# Varying a Minibinder Against a JAB Domain-Containing Protein

The starting design was a helical minibinder of 83 residues, set against the strands and loops of a JAB domain-containing protein from Hyphomicrobiales. Nothing was measured in the laboratory: all structures and effects on binding were computed.

Target sequence: MSRLRRKRMIFLAKGRLVTLADAVAQELARFAAPPESDREAGGILLGRYRGPHVEVLKCTTPMPEDRRTRFGFVRQDKGHQEIASREWFESGGAVNFVGEWHTHPERHPTPSWVDRRSWRKQLRRHKSDPLVFIIVGTAATYCEIGSDGHLVAMGKIG

Starting design: MSRREREDEEELERLIEKLSPENRAEVRRIIETSPSPEDRIERAWALIDRITRNATEENEETANTDAEILIQIMEVFEEMERQ

On binder helix 3, W45 lay against target R50, H53 and E55, while D49 hydrogen-bonded to target H53. On helix 4, N64 rested on target L12, I71 covered target R8, I10 and T19, and E75 and E78 formed salt bridges with target R8. Helix 1 met the target's arginine-rich N-terminus through binder E7, D8 and E11.

Each variant was compared with the parent sequence, meaning the best design up to that point.

## E79D

Introduced into this binder, E79D was a neutral change for predicted binding. The glutamate on helix 4 had only grazed target R3, whereas the aspartate formed salt bridges with target R3, R5 and R6. Binder I71, however, lost contact with target R8, which may have offset the gain. The parent sequence was kept.

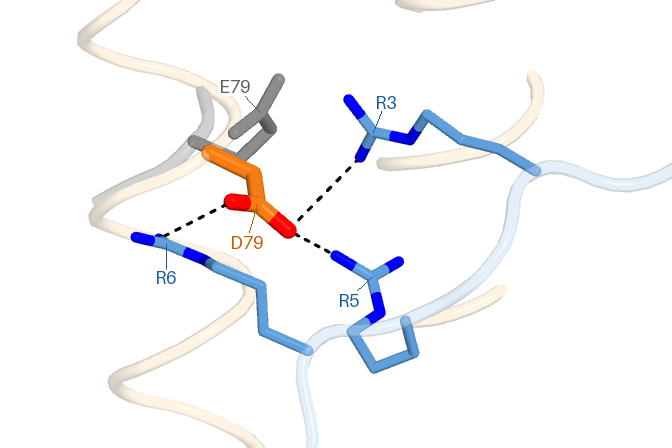
E79D beside target R3, R5 and R6, with the old side chain gray, the new one orange and target residues blue. In every panel, a dashed line is a polar contact in that particular model; the text follows the consensus of the predictions, so the two can differ.

## R53P and E75I

The R53->P, E75->I double mutant looked like a step backward in the predictions. Isoleucine at 75 still touched target R8 but gave up the salt bridge and the hydrogen bond to its backbone. Binder position 53 made little contact either way, though proline could have strained helix 3. Either mutation might have been responsible, and neither was retained.

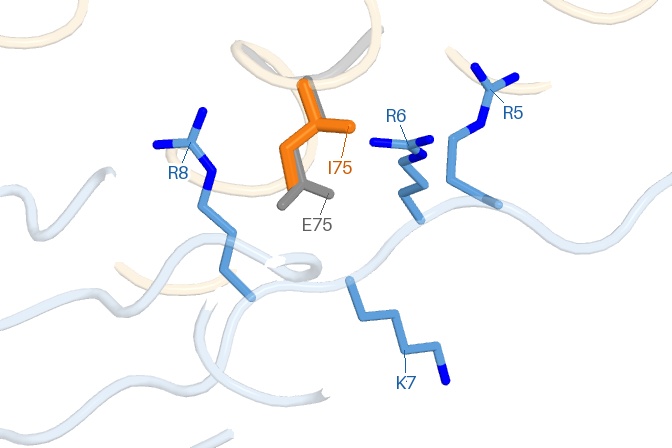
E75I with target R5, R6, K7 and R8.

## W45F

With W45->F, predicted binding went down sharply. The tryptophan had spanned target R50, H53 and E55, and the variant could not be placed reliably on the target. Phenylalanine is also aromatic, so the site probably depended on the broader indole ring or its NH group. W45 stayed.

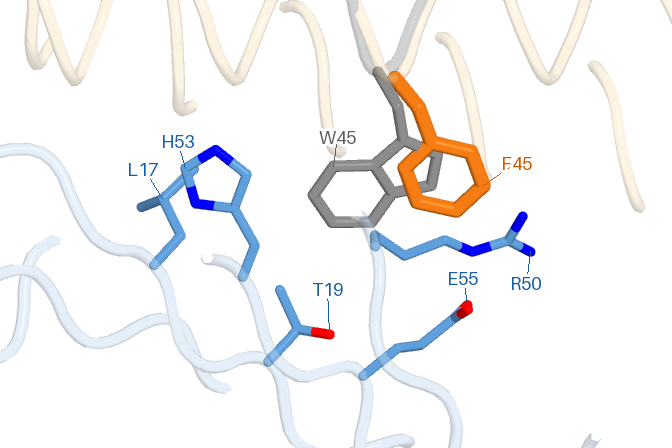
W45F laid onto the parent's pose, with target L17, T19, R50, H53 and E55.

## V76F and E78W

Predicted affinity for the variant carrying V76->F and E78->W went down. On helix 4, F76 found no lasting partner, and W78 leaned on target R8 without the former salt bridge. The binder also shifted: E42 paired with target R48 and R50, I48 met target H53, and D49 left target P52 and H53. The lost charge at 78 was a plausible but unisolated cause, and both mutations were dropped.

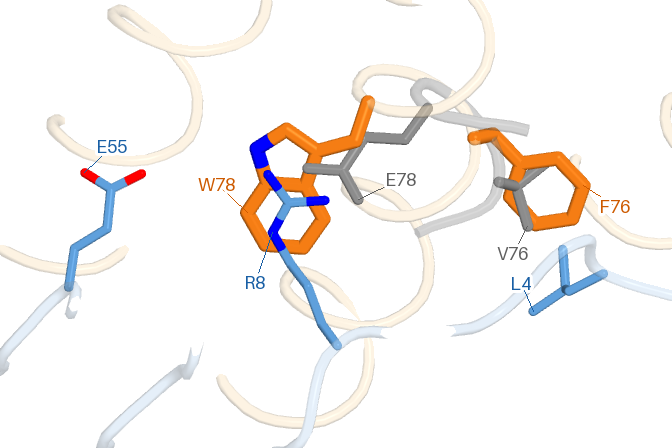
E78W and V76F with target L4, R8 and E55, the old binder laid onto the new pose.

## D49Y and R53I

Introduced together, D49->Y and R53->I were a major setback for predicted binding. D49 had touched target P52 and hydrogen-bonded to target H53, while binder R53 had only brushed target P52. No dependable binding arrangement emerged afterward. Tyrosine may have crowded this part of helix 3, but its effect could not be separated from that of the isoleucine. The parent sequence stood.

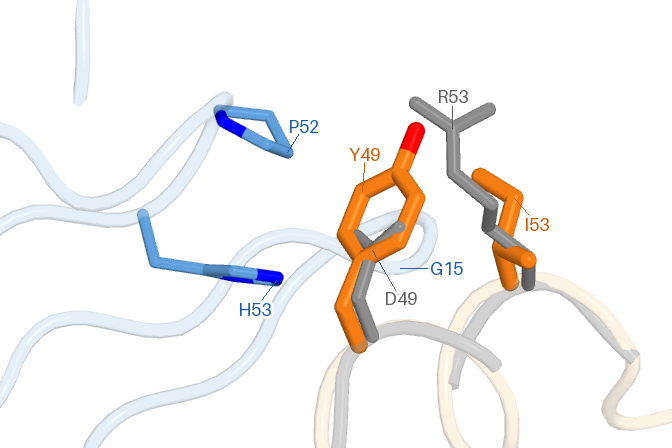
D49Y and R53I laid onto the parent's pose, with target G15, P52 and H53.

## I48P

The I48->P mutant looked like a long step backward in the model. I48 had made only marginal contact with target L17, yet the variant had no convincing placement. Proline lacks the backbone NH that a helix uses for hydrogen bonding, so it likely distorted helix 3 a turn away from binder W45. It was discarded.

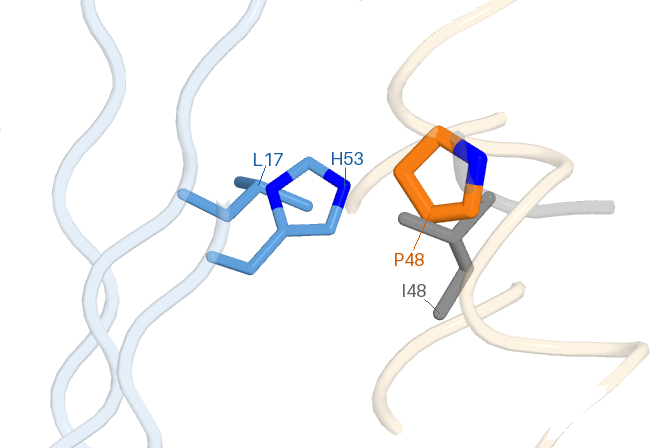
I48P with target L17 and H53.

## E75D

With E75->D, predicted binding went up substantially. The shorter acid on helix 4 kept both the salt bridge to target R8 and the hydrogen bond to its backbone, and it added contact with target K7. This suggested a snugger fit against the loop.

Elsewhere, binder E7 gained a backbone hydrogen bond to target R5, E42 paired with target R48 and R50, and D49 lost its hold on target P52 and H53. Those E42 and D49 changes had also appeared in the poorer V76F and E78W variant, so they did not guarantee a gain. E75D entered the parent sequence.

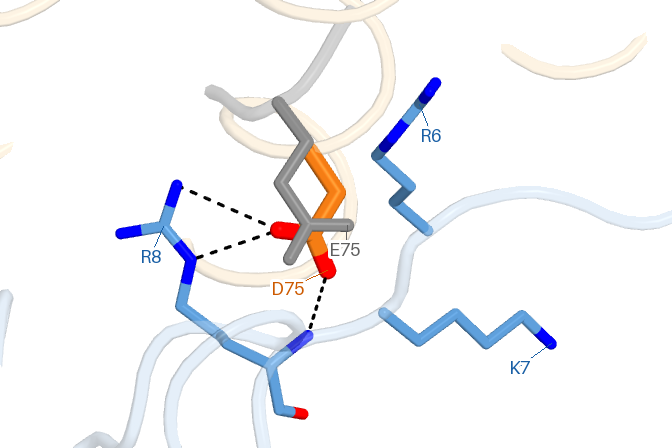
E75D with target R6, K7 and R8.

## R82W

Predicted affinity for the R82->W variant went down. At the end of helix 4, R82 had rested against target R6 despite their shared positive charge. Tryptophan removed that repulsion but hardly reached the target residue, so the packing may have been worth more than the charge cost. R82 remained.

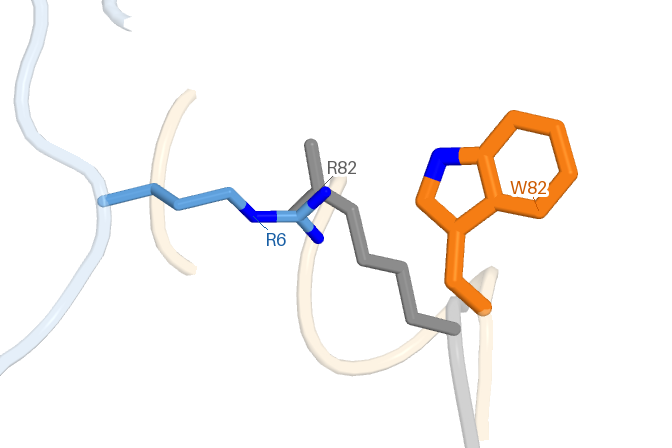
R82W with target R6.

## E42D

Introduced into helix 3, E42->D was an improvement for predicted binding. Both acids formed salt bridges with target R48 and R50, so the local contacts did not explain the difference. Farther away, binder M74 settled on target R8 and E79 on target R5, while E7 lost its backbone hydrogen bond. The shorter side chain may have subtly reseated the binder. E42D was carried forward.

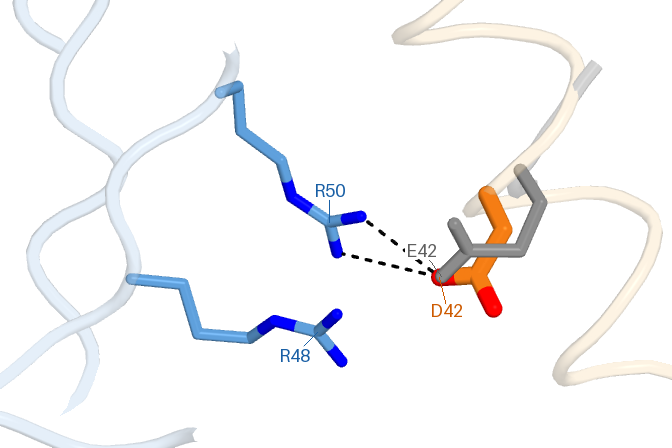
E42D with target R48 and R50.

## E7D and D49P

The E7->D, D49->P double mutant looked like a severe step backward in the predictions. In the parent sequence, E7 only skimmed target R5, as D49 did target G51, P52 and H53. The variant nevertheless yielded no trustworthy complex. Another proline in helix 3 was the likelier culprit, although E7D was not tested alone. Neither was kept.

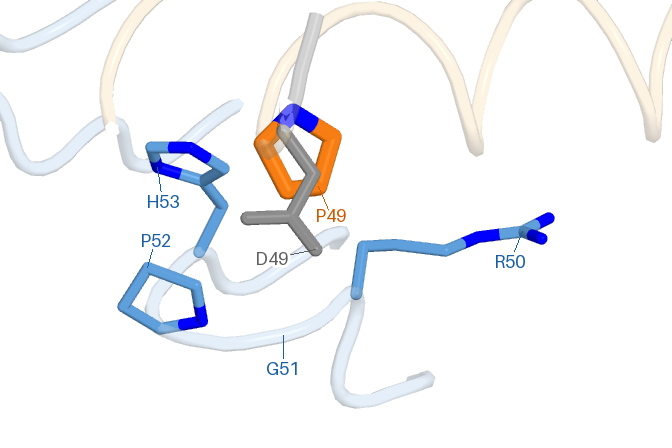
D49P laid onto the parent's pose, with target R50, G51, P52 and H53.

## W45F and R82Q

With W45->F and R82->Q, predicted binding fell steeply. By now W45 also touched target T19 and hydrogen-bonded to target E55, which a phenylalanine side chain cannot do, while R82 still lay on target R6. The variant's position on the target was uncertain. This echoed W45F alone and left the effect of R82Q unknown. The parent sequence was unchanged.

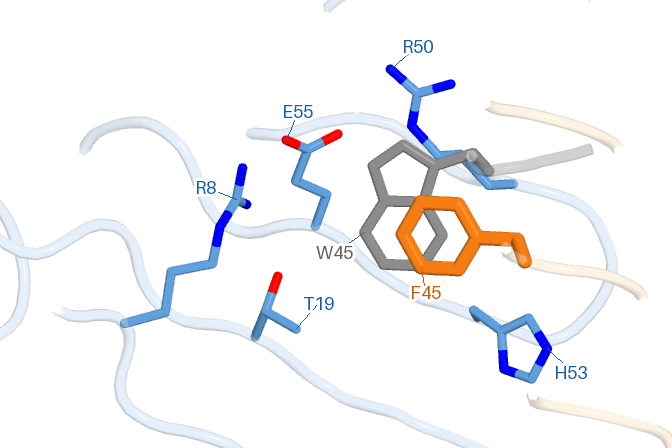
W45F with target R8, T19, R50, H53 and E55.

## R3W

Predicted affinity for the binder's R3->W variant stayed about the same. Neither side chain at this helix 1 position engaged the target consistently. Binder E7 picked up hydrogen bonds with target R3 and R5, to no evident benefit, and the mutation was not adopted.

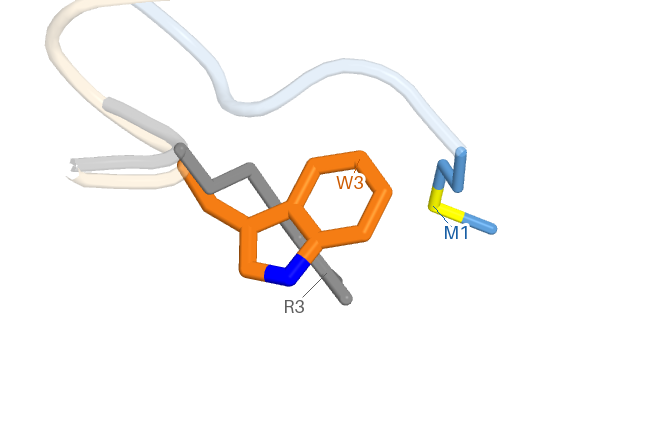
Binder R3W with target M1.

## D8Y and I71Q

Introduced as a pair, D8->Y and I71->Q were a large setback for predicted binding. On helix 1, position 8 traded a salt bridge with target R5 for contact with target L4. On helix 4, Q71 hydrogen-bonded to target R8 but no longer reached target L17, and it put a polar amide against hydrophobic target I10.

Binder D49 regained target H53, but D42 lost target R48 and W45 lost target T19. Both the missing charge and the poorer hydrophobic match could have contributed, and the pair was rejected.

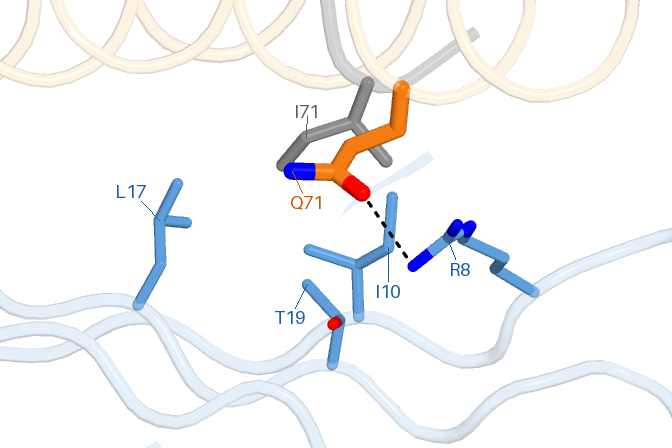
I71Q with target R8, I10, L17 and T19.

## R4E

Honestly, the R4->E mutant looked like a wash in the model. Glutamate on helix 1 kept the contact with target R3 and removed the pairing of positive charges, but formed no salt bridge. Binder E7 recovered its backbone hydrogen bond to target R5. Charge may have mattered little so near the chain ends, and R4 was retained.

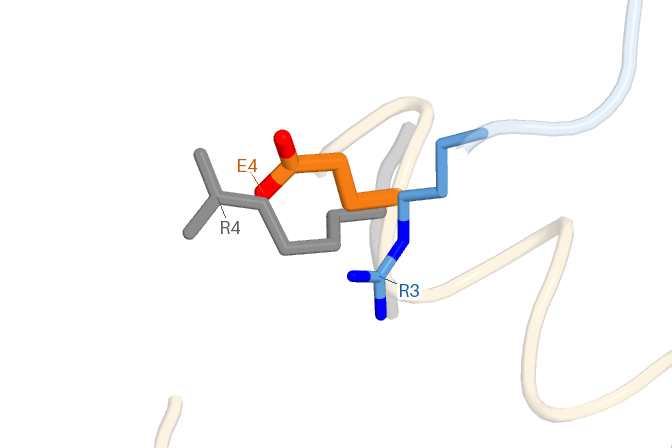
R4E with target R3.

## I48V and N64F

With I48->V and N64->F, predicted binding went up. On helix 4, N64 had touched only target L12, whereas phenylalanine spread across target L12, G15 and L17, a nonpolar patch suited to its ring. V48, like I48, scarcely met target L17 and H53. Binder E79 gained a salt bridge with target R6, and I71 released target L17. The contacts pointed toward F64, but no variant isolated it. Both mutations were kept.

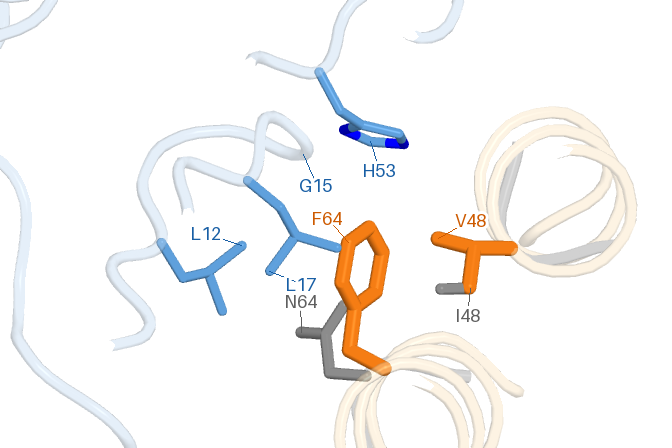
N64F and I48V with target L12, G15, L17 and H53.

## The resulting design

The best design combined E42D, I48V, N64F and E75D. It ranked far above the start, and its interface was predicted with confidence.

Final sequence: MSRREREDEEELERLIEKLSPENRAEVRRIIETSPSPEDRIDRAWALVDRITRNATEENEETAFTDAEILIQIMDVFEEMERQ

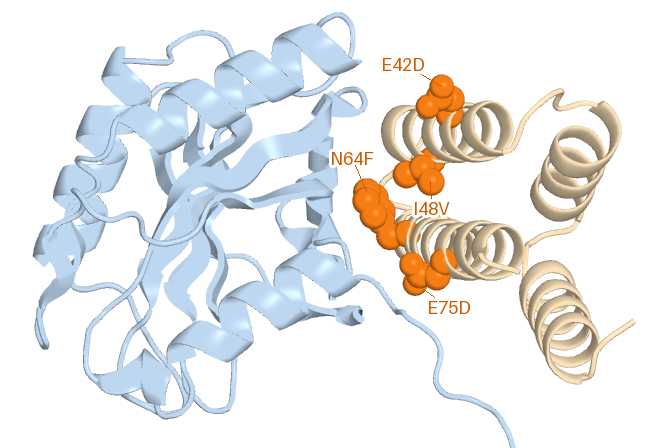
The final complex, with the target pale blue, the binder pale orange and the side chains that differ from the start as orange spheres.

## What this target wanted from a binder

The predictions favored aromatic and hydrophobic side chains over the target's strands. Binder position 45 called for tryptophan, which covered target T19, R50 and H53 and hydrogen-bonded to target E55. The best design also had isoleucine at 71 against target R8, I10 and T19, and phenylalanine at 64 over target L12, G15 and L17.

Around that core, the predictions favored acids facing the target's arginines. Aspartate outperformed glutamate at 75, opposite target R8, and at 42, opposite target R48 and R50, though the same shortening did nothing evident at 79. Binder D8, E78 and E79 supplied further salt bridges.

The predictions disfavored phenylalanine at 45, tryptophan at 82 and proline in helix 3. Variants that removed the acid at 8, 49, 75 or 78, or made 71 polar, also fared worse, although each carried a second mutation. The substitutions tried at binder positions 3 and 4 made little predicted difference.